# Refining a minibinder against a YdaS/YdaT antitoxin

The starting design is a 64-residue helical minibinder that lays its second and third helices against the target, a YdaS/YdaT antitoxin from Pseudovibrio.

Target sequence: MLRVMTDAKQVLQSLGREAVKSALGVKQSAIYAAEGKGVFPAAWFDALDNMGASQGVSVPRTLFNWKHASEDGEERRDDTPL

Starting binder: MSDSEIKERIINILKDNGASPEMLEDARSVIERVISEADPGVTSEEILDDLLDAAKVLLDLYSW

This is the structural model for those sequences.
Amino acid sequence: MLRVMTDAKQVLQSLGREAVKSALGVKQSAIYAAEGKGVFPAAWFDALDNMGASQGVSVPRTLFNWKHASEDGEERRDDTPL
Amino acid sequence: MSDSEIKERIINILKDNGASPEMLEDARSVIERVISEADPGVTSEEILDDLLDAAKVLLDLYSW
Repeated sequence: MLRVMTDAKQVLQSLGREAVKSALGVKQSAIYAAEGKGVFPAAWFDALDNMGASQGVSVPRTLFNWKHASEDGEERRDDTPL
Repeated sequence: MSDSEIKERIINILKDNGASPEMLEDARSVIERVISEADPGVTSEEILDDLLDAAKVLLDLYSW
């Protein structure tokens, strides 16, 4: 029940498109671009995660485009223990 | 300016930044959506400014 959101559209609908635009300081087309691609820029994580925490909603890290996941080890991502 | 000129300007910006055919296809979809949903009072310059945010996002999401 806690992890209902599996795609970017669900995240945007749960958090509210206007609230997301305000929190990020971006225009509507930026939201459309991320929604259409299905992935958010990694820079958006802190804002969206904070909004989710305030609303009791978990925002999956897998929906963010982490370009600087520094290491490429076998099964050795930051969340390998999971 | 016309809807076609708006689209061309954004597409050219993306091409100048090395956009792939896949990225350009996504960009066209976003551009058409923004233009079709724009309120009647919104100027072409405001639409372009809005779409620059989309261009930045797409360049981020497709960059390696």

Every structure and outcome here is computed rather than measured, with binding judged from predicted interfaces.

On binder helix 2, Val30, Arg33, Val34 and Glu37 gather around target Tyr32. Helix 3 runs from polar contacts with target Lys27 and Ser29 to a largely nonpolar patch around target Pro41, ending near target Asn65 and Lys67. Each trial changes binder residues in the running best, and only improvements are carried forward.

## Helix 3 and the outer surface

Trial 1 makes L58F+D60E. Leu58 touches target Ala33, while Asp60 forms a salt bridge with target Lys67. The predicted consequence is that binding worsens. Phe58 gains no partner, and Glu60 loses the bridge, perhaps because its longer side chain misplaces the charge.

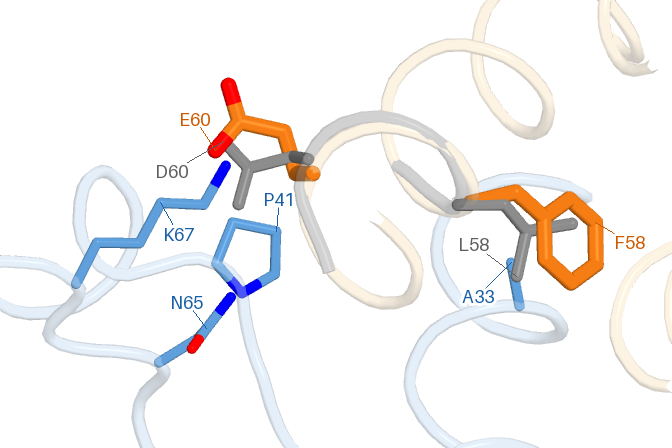
L58F and D60E near target Ala33 and Lys67, with old side chains gray, new ones orange and target residues blue. In every panel, a dashed line is a polar contact in that particular model; the text follows the consensus of the predictions, so the two can differ.

Trial 2 makes K7R+D49R+A54G. Lys7 has no stable partner, Asp49 pairs with target Lys27, and Ala54 rests against target Ser29. Predicted affinity improves, and this becomes the running best. Neither arginine holds a target contact, while Gly54 keeps the backbone hydrogen bond to Ser29. Removing a methyl group may ease a tight fit, though its contribution is not isolated.

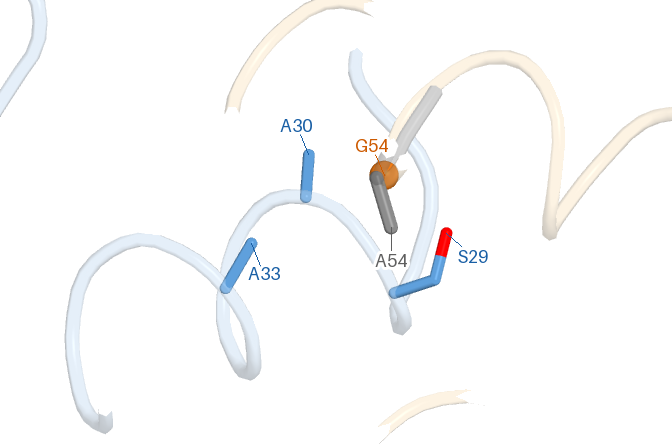
A54G beside target Ser29, Ala30 and Ala33.

Trial 3 makes D53N+L61E. Asp53 hydrogen-bonds to the backbone of target Lys27, and Leu61 nestles among target Lys37, Val39, Phe40, Pro41 and Asn65. This set is predicted to underperform the running best. Asn53 preserves its contacts, but Glu61 packs against Pro41 alone and bonds to Asn65. A carboxylate probably suits this greasy patch poorly.

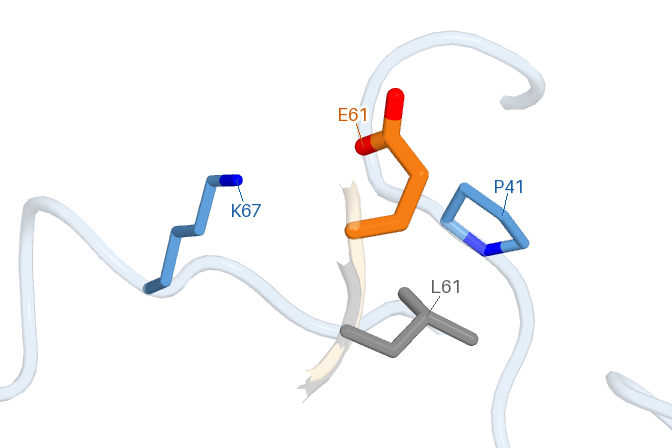
L61E near target Pro41 and Lys67, with the old binder laid onto the new pose.

Trial 4 makes E25D+D39S, at positions without lasting target contacts. The model says the interface stays about as strong, and the running best is retained. Neither replacement engages the target, which plausibly explains the indifference.

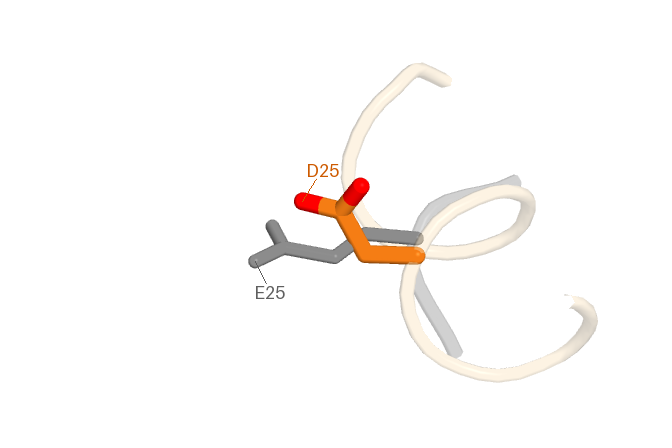
E25D, with no target residue close enough to draw.

Trial 5 makes G54A+L61W, changing the glycine beside target Ser29 and the leucine on the nonpolar patch. With these in the binder, predicted affinity falls sharply. Ala54 presses on Ser29 again, while Trp61 loses target Phe40 and Pro41. Added bulk at either site could be responsible.

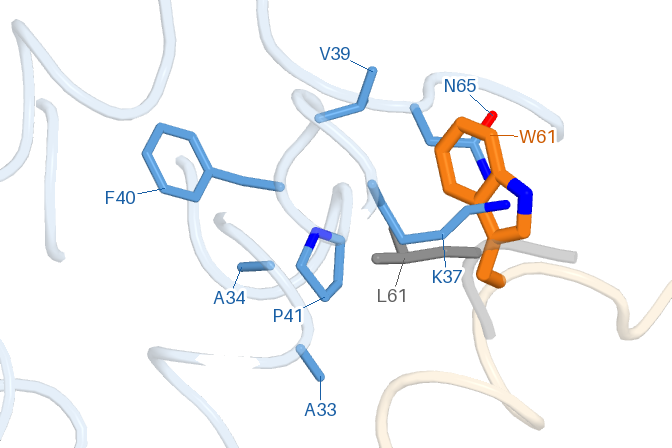
L61W among target Lys37, Val39, Phe40, Pro41 and Asn65.

## The contacts around target Tyr32, Ser29 and Lys67

Trial 6 makes R33V+E37M+D60T. Arg33 and Glu37 flank target Tyr32, and Asp60 bonds to target Asn65 and Lys67. The computed consequence is far worse binding. No reliable pose emerges, so new contacts cannot be assigned, although removing three charged interface residues together is a plausible cause.

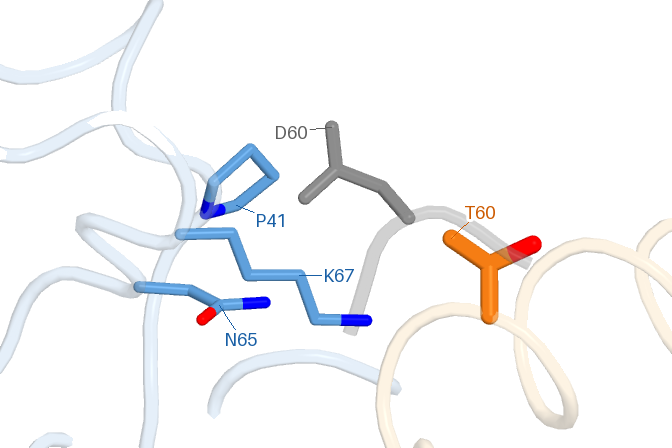
D60T with target Pro41, Asn65 and Lys67.

Trial 7 makes D53Q+W64V. Asp53 lies against target Lys27 and bonds to its backbone, whereas the terminal Trp64 has no regular partner. Modelled affinity improves, and both changes are carried forward. Gln53 makes the same contacts as the aspartate, and Val64 remains free, so the contacts do not explain the gain.

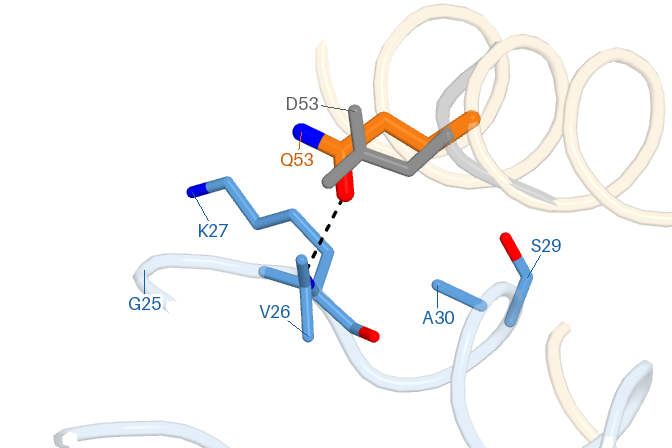
D53Q beside target Gly25, Val26 and Lys27.

Trial 8 makes D60W+L61F, replacing the salt-bridge partner of target Lys67 and the leucine against target Val39 and Pro41. In the prediction, the pair underperforms the running best. Trp60 packs against target Pro41, Asn65 and Lys67, and Phe61 adds target Ala34 and Phe40. The salt bridge disappears, however, and the extra packing may not repay its loss.

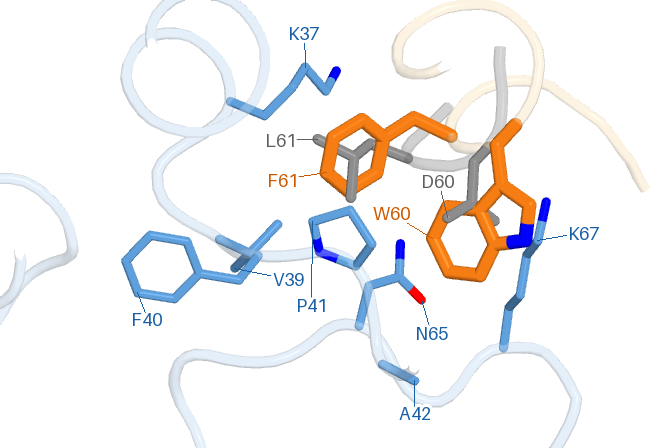
D60W and L61F around target Phe40, Pro41, Asn65 and Lys67.

Trial 9 makes V30E+L51V. Val30 sits against target Ser29, Tyr32 and Ala33, while Leu51 only grazes that serine. The model says the interface weakens greatly. Val51 remains marginal, Glu30 loses Ser29, and binder Asp50 and Gly54 each lose a backbone hydrogen bond to it. A charge in this snug site may unseat the serine.

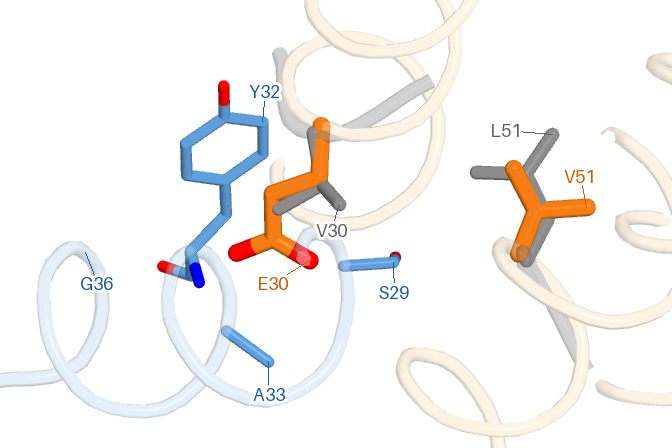
V30E and L51V near target Ser29, Tyr32 and Ala33.

Trial 10 makes E37D+V42A+R49D. Glu37 touches and hydrogen-bonds to target Tyr32, and the other two lack steady contacts. With these in place, predicted affinity roughly holds, and the running best stays. Asp37 gives up the packing but keeps the hydrogen bond, which may be the more useful contact. Asp49 merely brushes target Lys27.

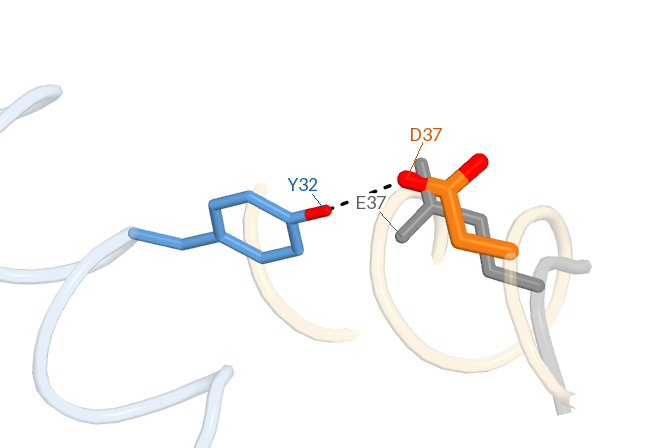
E37D beside target Tyr32.

## The face over target Ala33 and its neighbours

Trial 11 makes L51A+L58F. Leu51 skims target Ser29, and Leu58 meets target Ala33. The expected result is weaker binding. Both replacements keep those contacts, but binder Val30 loses target Ala33, and binder Arg33 loses its salt bridge to target Glu35. Val30 loses the same contact in trial 1, suggesting that the phenylalanine crowds it.

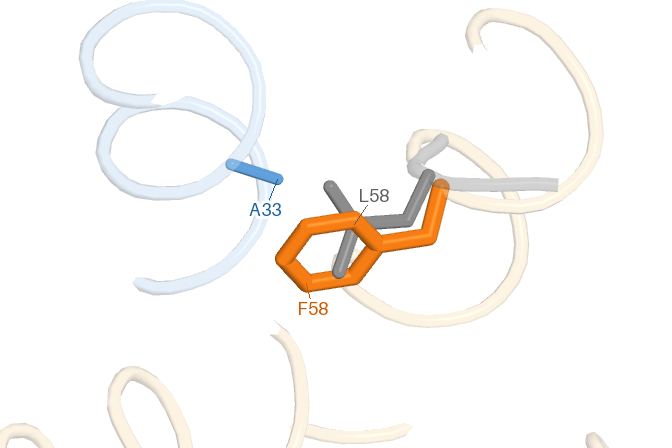
L58F beside target Ala33.

Trial 12 makes E37V+D50N+L61F. Glu37 bonds to target Tyr32, Asp50 bonds to target Ser29, and Leu61 covers the nonpolar patch. Computed affinity is much worse. Asn50 keeps its bonds and Phe61 broadens its packing, but Val37 scarcely reaches Tyr32. The missing hydrogen bond is one likely cost, though the lost charges or larger ring could also matter.

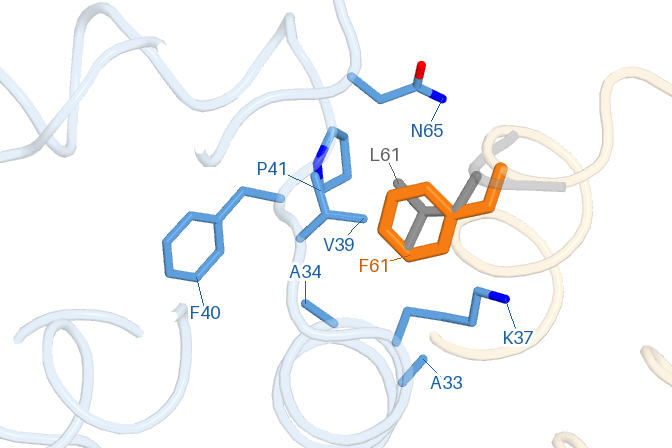
L61F among target Ala34, Val39, Phe40 and Pro41.

Trial 13 makes R33L+L58Y. Arg33 lies on target Tyr32 and pairs with target Glu35, near the like charge of target Arg17. Leu58 touches target Ala33. This set is predicted to fall far behind the running best. Leu33 keeps only Tyr32, and Tyr58 keeps Ala33 while binder Val30 loses it. Both the broken salt bridge and aromatic crowding may contribute.

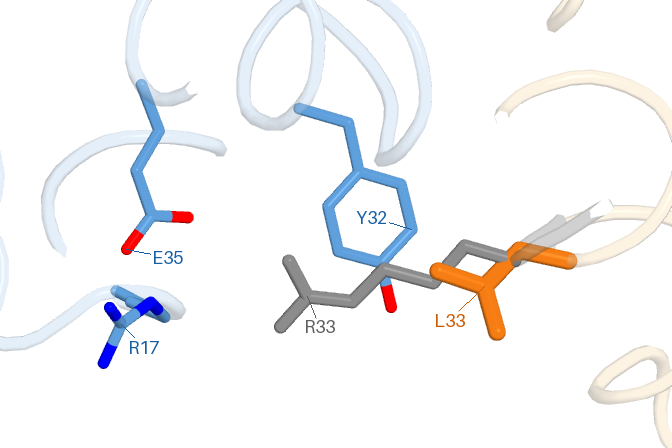
R33L near target Arg17, Tyr32 and Glu35.

## The rim at target Lys37, the central packing and the tail

Trial 14 makes D26E+Y62L. Asp26 lightly touches target Gly36 and Lys37, and Tyr62 leans on that lysine. The model says the interface weakens. Glu26 gains a salt bridge to Lys37, but Leu62 has no lasting contact. An ion pair at the rim may be worth less than the tyrosine's packing.

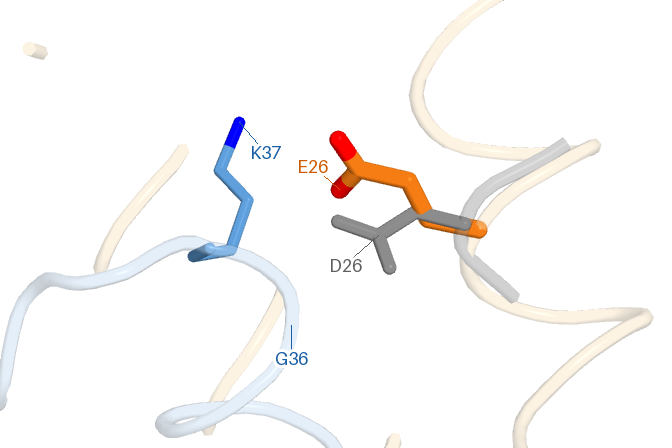
D26E beside target Gly36 and Lys37.

Trial 15 makes L58V+L61R, replacing the leucines on target Ala33 and the nonpolar patch. When these enter the binder, predicted affinity drops steeply. The pose is too uncertain to read contacts from. As in trial 3, the cost of burying a charge at position 61 is a reasonable suspicion.

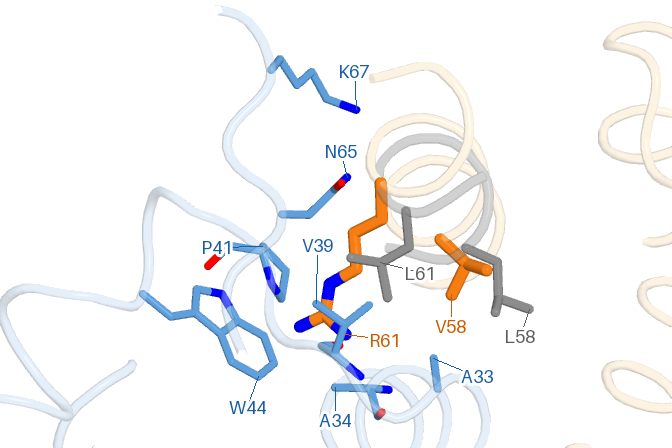
L58V and L61R near target Ala33, Val39 and Pro41, with the variant laid onto the earlier pose.

Trial 16 makes D26M+V30A. Asp26 grazes target Gly36 and Lys37, while Val30 spans target Ser29, Tyr32 and Ala33. The modelled consequence is much weaker binding. Met26 settles against Gly36, Ala30 retains only Tyr32, and binder Arg33 loses its salt bridge. Alanine is probably too small to fill the valine's place.

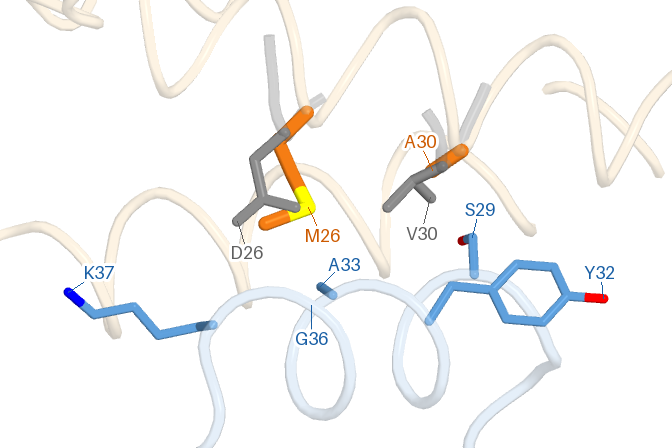
D26M and V30A near target Ser29, Tyr32, Ala33 and Gly36.

Trial 17 makes E8S+V64N, in helix 1 and at the tail, where neither residue holds a target contact. Predicted affinity improves, making this the running best. Ser8 stays out of the interface, and Asn64 only just reaches target Lys67. These contacts offer little explanation.

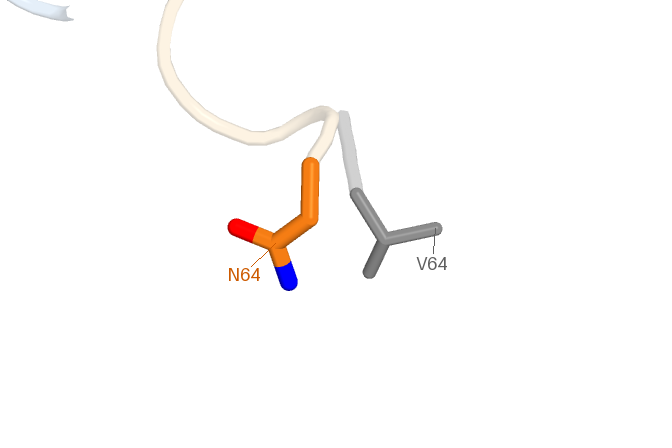
V64N, with the old binder laid onto the new pose and no target residue close enough to draw.

Trial 18 makes V30N+L51E+V57I. Val30 contacts target Ser29, Tyr32 and Ala33, Leu51 brushes that serine, and Val57 covers target Ala30, Ala33 and Pro41. The set is predicted to underperform the running best by a wide margin. The binder adopts a different pose, with Asn30 bonding to Tyr32, Glu51 bonding to Ser29, and Ile57 lacking a stable contact. The new hydrogen bonds apparently cannot replace the lost nonpolar fit.

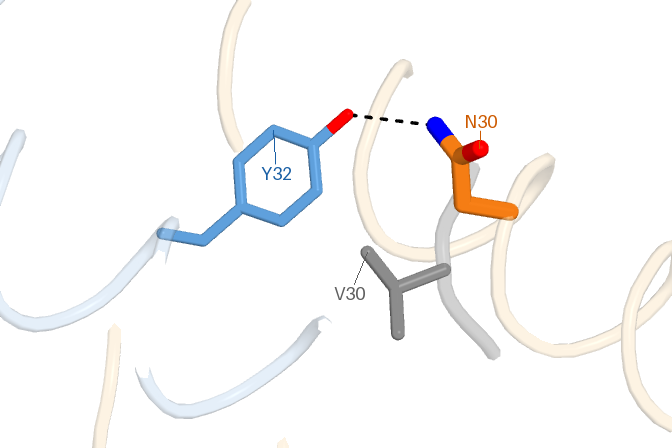
V30N beside target Tyr32, with the old binder laid onto the new pose.

## The whole interface

The best design overall comes from trial 17. It carries K7R+E8S+D49R+D53Q+A54G+W64N relative to the start and is predicted to bind far better, with a confidently modelled interface.

Final binder: MSDSEIRSRIINILKDNGASPEMLEDARSVIERVISEADPGVTSEEILRDLLQGAKVLLDLYSN

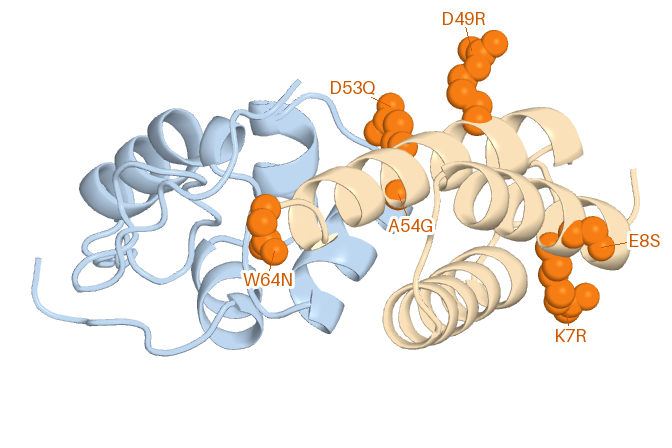
The final complex, with the target pale blue, the binder pale orange and side chains that differ from the start as orange spheres.

Because every trial combines changes, the preferences of individual positions remain inferences. The predictions favor a compact aliphatic core on the binder: Val30 and Val34 against target Ser29 and Tyr32, Val57 and Leu58 over target Ala33, and Leu61 on target Val39 and Pro41.

Around that core, they favor well-placed polar partners. Binder Arg33 pairs with target Glu35, an acid at position 37 bonds to target Tyr32, and Asp60 pairs with target Lys67. Binder Asp50 and the small Gly54 hold target Ser29, Gln53 meets the backbone of target Lys27, and Tyr62 supplies a ring against target Lys37.

The predictions disfavor variants with an aromatic residue at binder position 58, a charge or large ring at 61, a smaller or polar residue at 30, or broken salt bridges at 33 and 60. On this target, they favor preserving the close fit of the core over simply adding contacts.